The target is a bacterial sporulation protein.

Target sequence: MNNCFTQTVSEICGLEATTLITGYKYSVYNGHAVVVEGHKGIAVYNDCNVCFSLKKGKLAVKGSSLSVRCLEKDFAVIVGNIASVAVDNG

Starting minibinder: MARKFIKEAAEALKELGITEKDIITLLMELYGADTEEEAVKRLDKAIKGDSKAMSRFYLKLVEYLEENGLPTKGEAIVRFLNLMIEFFSDN

Co-folded model of the target and the binder:
């Protein structure tokens, strides 16, 4: 059985609607990984800060022992100890 | 476009001592290629249509950097990553 949230997102937004409409999305997993979709490139990459450029603004992943585990044109996976994820709309 | 990418990647990573020859060697290892020309051909195809190729090459470079005690983060790496994003377009 699908839950209400899954059905709502599927029916209203479709499988790709979030990417087409908003331009970016991020998901945080147990404080250890962040998946970023829709980035426009990287601005900063060090042990405590992985910062992505967005169409408007930036998305900063802060923490410790951060590394980029996967990188594609508009997709990235960051692993490490995640303290915060913040969006600056510019 | 593969040869241009290789040249520009070496320039982005120049301060780490990484040369065009190093990049070609990594590509030959990544693709299991017997010749430079085969590796360049495979890279050209990957740039044009293999969405996973960017991440595979990036991880191969990270492995090389770690094995040689070189930094895997910082400004040179950022320049290289953005170069990859530019070249590995979905069209």

Every structure and outcome here is a computed prediction, and none has been measured in the laboratory.

## Round 1

What do Lys52Arg and Ser55Ile do in the binder's helix 4?

Prediction: The pair ranks lower, so the starting design remains the baseline. Ser55 hydrogen-bonds to the backbone of target Leu71, whereas Ile55, lacking a hydroxyl, only rests against target Arg69 and Cys70. Arg52 loses a faint contact with target Glu72. The missing hydrogen bonds are a plausible cause, though the swaps are not tested separately.

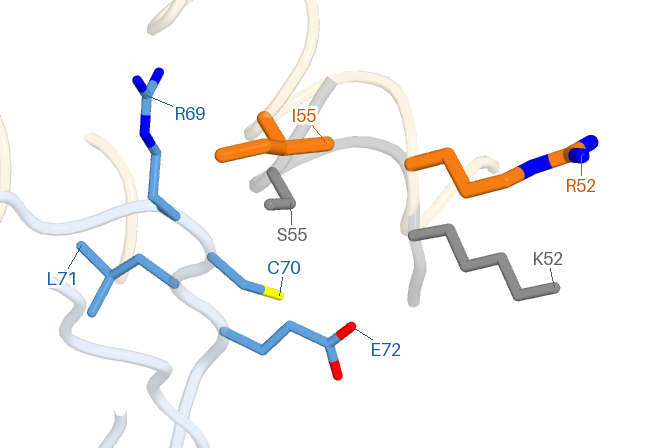
Ser55Ile and Lys52Arg near target Arg69 to Glu72, with old side chains gray, new ones orange and target residues blue. The close-ups each come from a single predicted structure, whose polar contacts are dashed; the text follows the consensus of the predictions, so the two can differ.

## Round 2

How does Lys73Tyr fare in the binder loop before helix 5?

Prediction: It is expected to hurt badly. Binder Lys73 forms a salt bridge with target Asp47 and a hydrogen bond to the Leu66 backbone. Tyrosine still lies against target Tyr45, Asn46 and Asp47 but loses those bonds and the Ser67 contact, suggesting that packing cannot replace the charged amine.

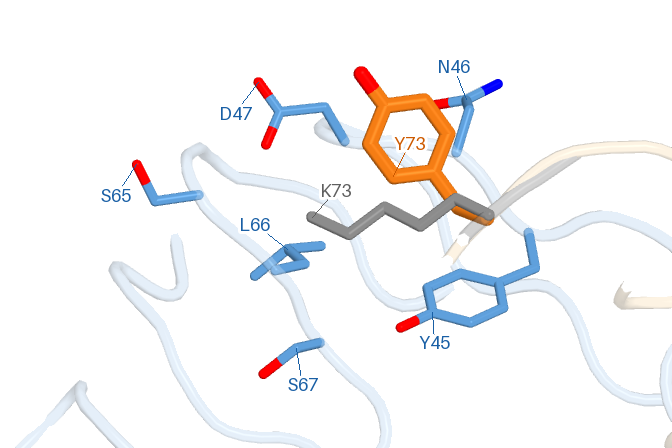
Lys73Tyr with target Tyr45 to Asp47 and Ser65 to Ser67.

## Round 3

What follows from Phe88Asn in the binder's tail?

Prediction: The swap is predicted to be harmless, but is not adopted. Phe88 has no stable contact, and Asn88 only grazes target Glu72 and Lys73. Binder Met54 slips off target Leu71 and Glu72 at no evident cost.

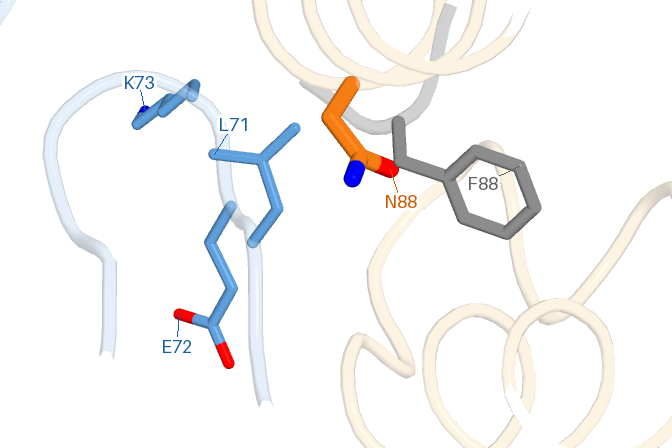
Phe88Asn near target Leu71 to Lys73, with the old binder laid onto the new pose.

## Round 4

How do Leu59Asp in helix 4 and Thr72Pro in the following loop compare with the baseline?

Prediction: They come out far behind. Before and after, binder position 59 just brushes target Arg69, and position 72 brushes target Tyr45. Binder Ser55, however, loses a hydrogen bond to the target Leu71 backbone. Aspartate may weaken the helix, or proline may distort the loop.

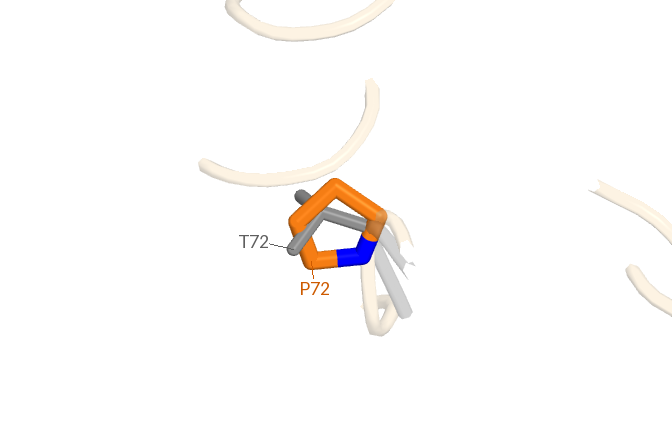
Thr72Pro, with no target residue close enough to draw.

## Round 5

What is the effect of Val78Met in helix 5?

Prediction: Methionine underperforms in silico and is dropped. It keeps valine's contacts with target Ile42, Val44 and Tyr45 and adds Ala43, so lost contacts are not the explanation. Compact valine may fit this strand better than a long, flexible chain.

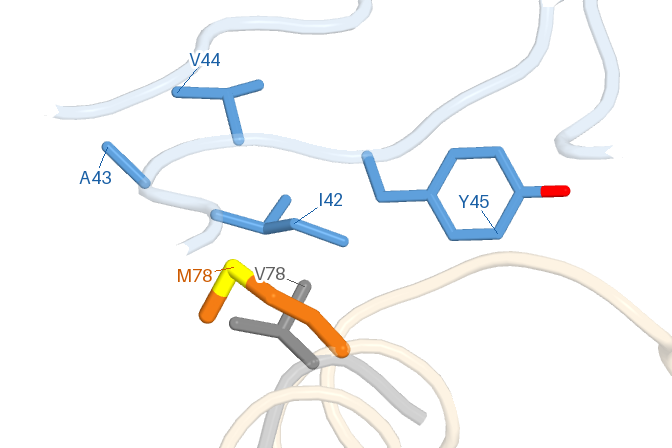
Val78Met with target Ile42 to Tyr45.

## Round 6

What happens when Lys73Arg joins Val78Glu?

Prediction: This design ranks much lower. Binder Arg73 keeps the hydrogen bond to target Leu66 but, despite its positive charge, loses the Asp47 salt bridge and Ser67 contact. Binder Glu78 gains a bond to the target Tyr45 backbone, leaves Ile42 and brings charge to a largely nonpolar patch. Either swap could be responsible.

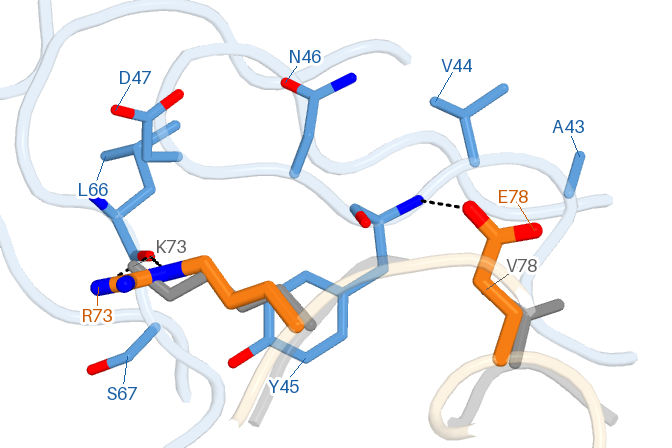
Lys73Arg and Val78Glu with target Ala43 to Asp47, Leu66 and Ser67.

## Round 7

Where does Leu81Gln in helix 5 leave the design?

Prediction: It ranks higher and becomes the baseline. Like leucine, glutamine packs against target Ile42, Tyr45 and Leu71. The contact changes lie elsewhere: binder Tyr58 gains target Leu71 but loses its backbone bond to target Val68, binder Leu59 settles on target Arg69, and binder Ile85 leaves target Leu71. The benefit may come from this reseating.

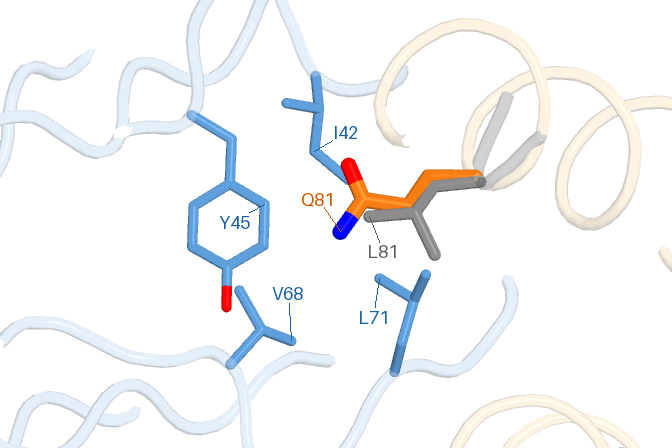
Leu81Gln with target Ile42, Tyr45, Val68 and Leu71.

## Round 8

What do Ser55Glu in helix 4 and Gly74Gln in the loop bring?

Prediction: They are expected to hurt severely, and the binder can no longer be placed reliably. In the baseline, Ser55 and Gly74 pair backbone to backbone with target Leu71 and Tyr45, respectively. Such close approaches may leave little room for longer side chains.

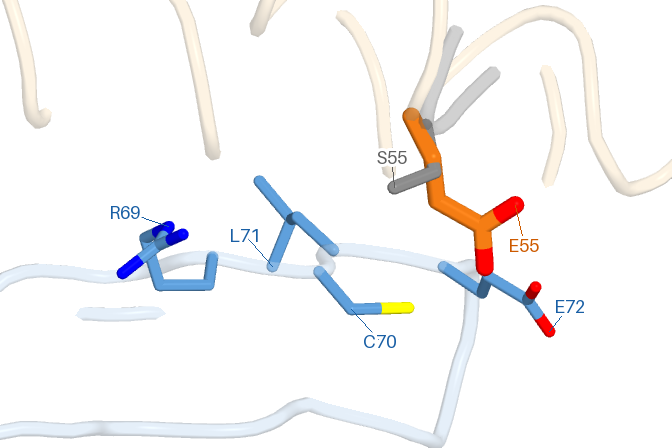
Ser55Glu near target Arg69 to Glu72, with the variant laid onto the earlier design's pose.

## Round 9

How does the binder respond to Met54Trp with Gly74Val?

Prediction: It falls far behind the baseline, with its position on the target uncertain. Binder Met54 normally lies across target Leu71, Glu72 and Lys73, where tryptophan might be too bulky. Alternatively, valine may be unable to adopt the loop shape that glycine allows.

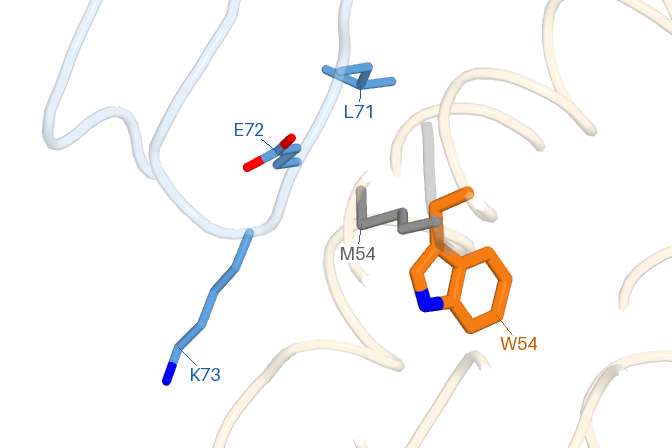
Met54Trp with target Leu71 to Lys73.

## Round 10

What comes of the neighbouring loop swaps Lys73Met and Gly74Tyr?

Prediction: The combination is predicted to be very harmful and yields no trustworthy binding arrangement. Methionine has no charge to offer target Asp47, and tyrosine adds a large ring where the binder's backbone meets target Tyr45. Losing Gly74 is common to rounds 8 to 10, which implicates it without isolating it.

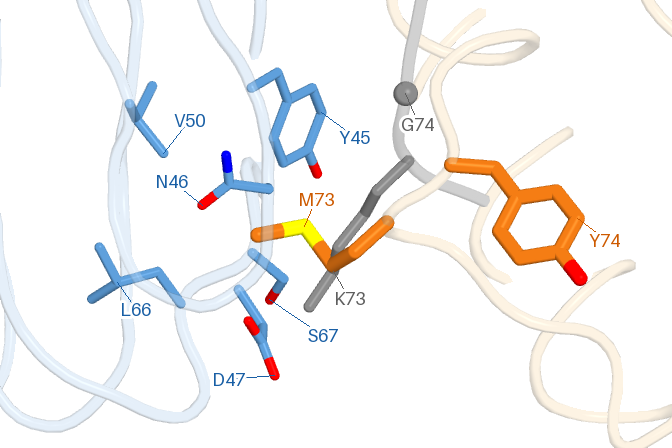
Lys73Met and Gly74Tyr with target Tyr45 to Asp47, Val50, Leu66 and Ser67.

## Round 11

How does Ser55Tyr perform on its own?

Prediction: It underperforms the baseline in silico. Tyr55 touches target Cys70 but gives up serine's bonds to Leu71. Binder Met54, Tyr58 and Leu59 also lose contacts, although binder Ile85 regains target Leu71. The ring probably holds helix 4 away from the strand.

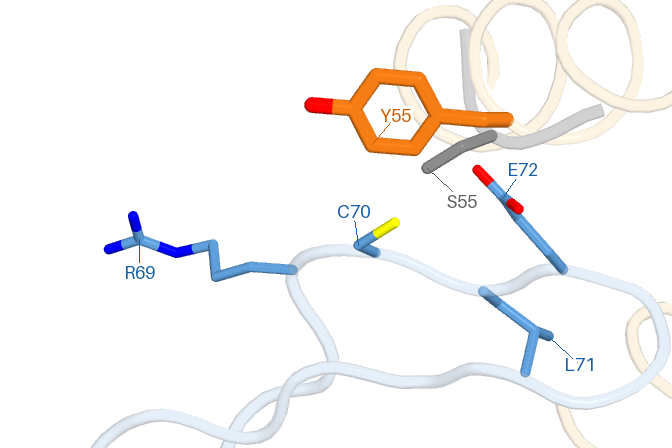
Ser55Tyr with target Arg69 to Glu72.

## Round 12

What does Ile23Val do in helix 2?

Prediction: The ranking hardly moves, and the baseline stands. Neither side chain makes lasting contact with the target, so trimming one carbon here appears neutral.

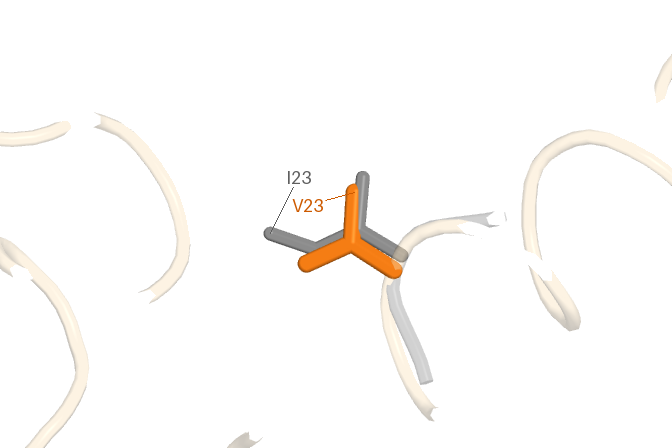
Ile23Val, with no target residue close enough to draw.

## Round 13

How does Leu59Tyr in helix 4 rank?

Prediction: It ranks lower. Tyrosine keeps leucine's packing on target Arg69 and adds hydrogen bonds to that residue's side chain and backbone. However, binder Met54 loses target Lys73 and binder Tyr58 loses target Leu71, so the local gain may cost a better fit along the helix.

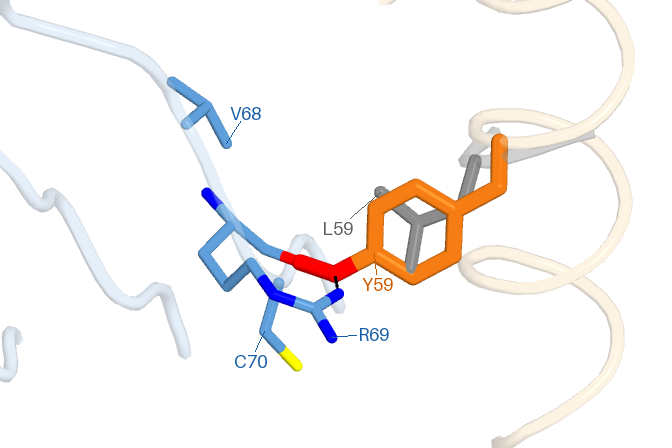
Leu59Tyr with target Val68 to Cys70.

## Round 14

What results from Asn82Asp in helix 5?

Prediction: Aspartate comes out well behind. Asn82 hydrogen-bonds to the backbone of target Ile42, which Asp82 scarcely reaches, probably because a carboxylate cannot donate that bond. Despite new contacts elsewhere, binder Val78 and Gln81 leave target Tyr45, and binder Ile85 leaves target His39.

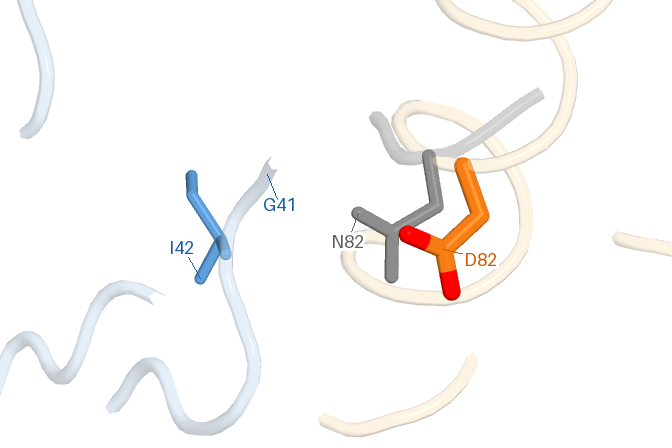
Asn82Asp with target Gly41 and Ile42.

## Round 15

What about Ile85Gln, further along helix 5?

Prediction: The swap is expected to hurt considerably. Isoleucine packs against target His39 and Gly41. Glutamine keeps Gly41 but trades His39 for target Lys40 and Lys73, hydrogen-bonding with the latter. A nonpolar contact with His39 may be worth more than these polar links.

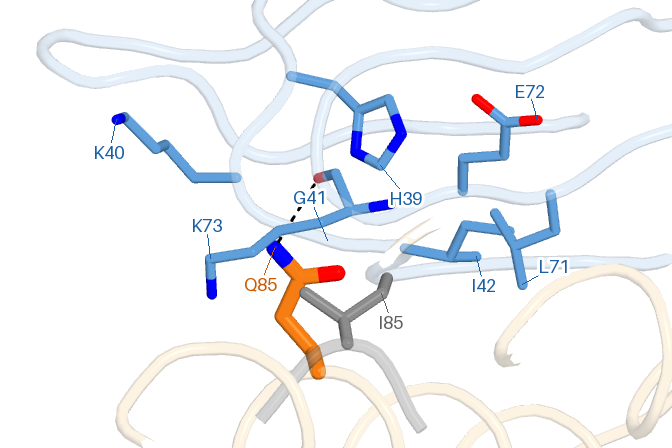
Ile85Gln with target His39 to Ile42 and Leu71 to Lys73.

## Round 16

How do Met54Glu and Leu59Glu fare together in helix 4?

Prediction: They rank far lower. Glu54 bonds to the backbone of target Lys73, but loses Leu71 and sits against the similarly charged target Glu72. Glu59 only skims target Arg69, forming no salt bridge. Weaker nonpolar packing at either position could explain the drop.

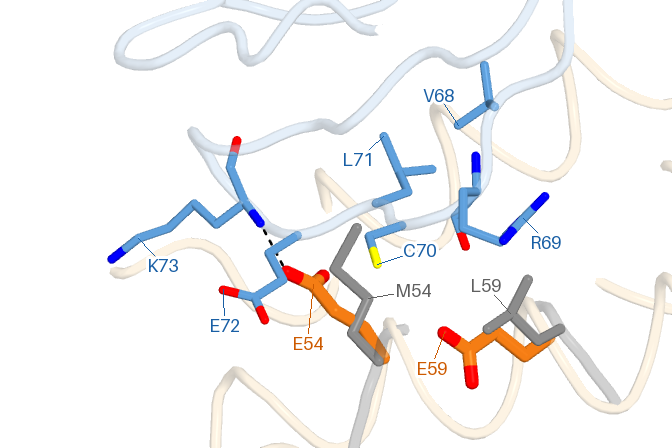
Met54Glu and Leu59Glu with target Val68 to Lys73.

## Round 17

What do Ser51His in helix 4 and Asn82Tyr in helix 5 change?

Prediction: The pair underperforms heavily in silico. Binder position 51 stays in marginal contact with target Glu72. Tyr82 retains a bond to the target Ile42 backbone, packs on Gly41 and Ile42, and bonds to target Ser53. Yet binder Val78 loses target Val44 and Tyr45, and binder Ile85 loses target His39. The ring may displace helix 5, though His51 could also contribute.

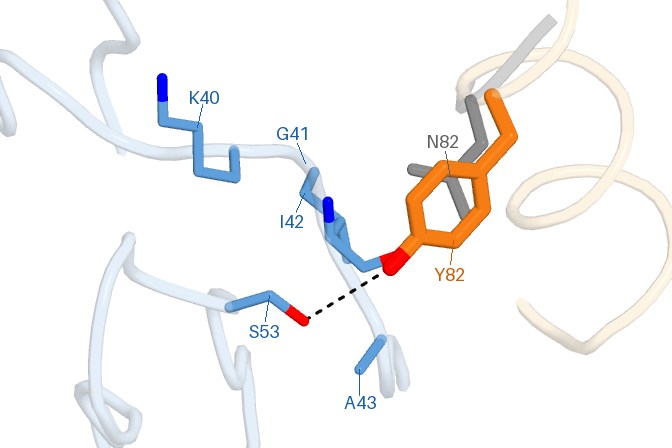
Asn82Tyr with target Lys40 to Ala43 and Ser53.

## Round 18

What is the outcome of Ser55Thr in helix 4 with Ser89Gln in the tail?

Prediction: The pair comes out ahead and is kept. Thr55 gives up serine's backbone-to-backbone pairing with target Leu71 but still bonds to that backbone, adding packing on target Cys70 and hydrogen bonds with Glu72. Binder position 89 remains only loosely in touch with target Lys73. Threonine, which preserves the hydroxyl, is the likelier contributor, but is never tested alone.

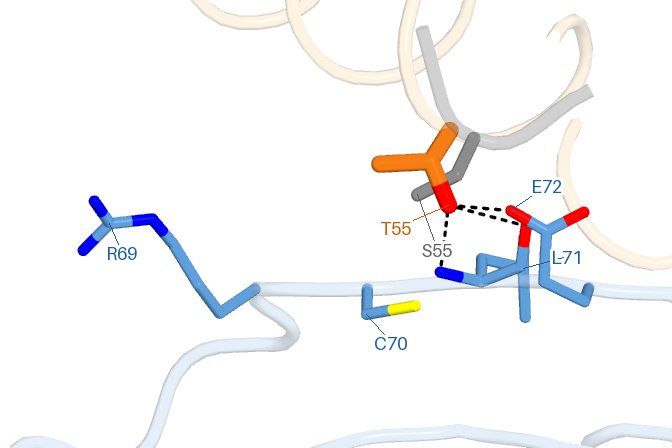
Ser55Thr with target Arg69 to Glu72.

## What the predictions favor

The best design overall carries Ser55Thr, Leu81Gln and Ser89Gln, and outranks the starting binder with a confidently predicted interface.

Final sequence: MARKFIKEAAEALKELGITEKDIITLLMELYGADTEEEAVKRLDKAIKGDSKAMTRFYLKLVEYLEENGLPTKGEAIVRFQNLMIEFFQDN

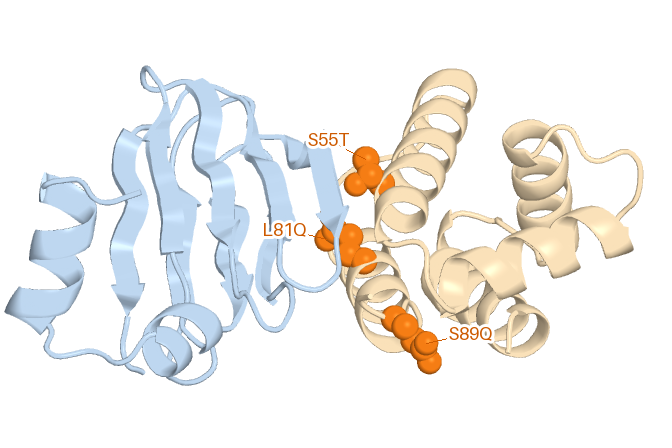
The final complex, with the target pale blue, the binder pale orange and side chains that differ from the start as orange spheres.

Along target Val68 to Lys73, the predictions favor a small hydroxyl-bearing residue at binder position 55, flanked by packing from Met54 and Tyr58, with leucine retained at 59. In the binder's loop, they favor lysine at 73 for the salt bridge to target Asp47, and probably glycine at 74 for backbone pairing with target Tyr45.

Along target His39 to Tyr45, binder Ile77 covers Tyr45, and the preferred residues are compact valine at 78, glutamine at 81, hydrogen-bond-donating asparagine at 82 and nonpolar isoleucine at 85.

The predictions argue against bulk at binder positions 55, 59 and 82, and against acidic swaps on the binding face, although only Asn82Asp is tested alone. Above all, they discourage gaining a local hydrogen bond at the expense of the packing that seats helices 4 and 5.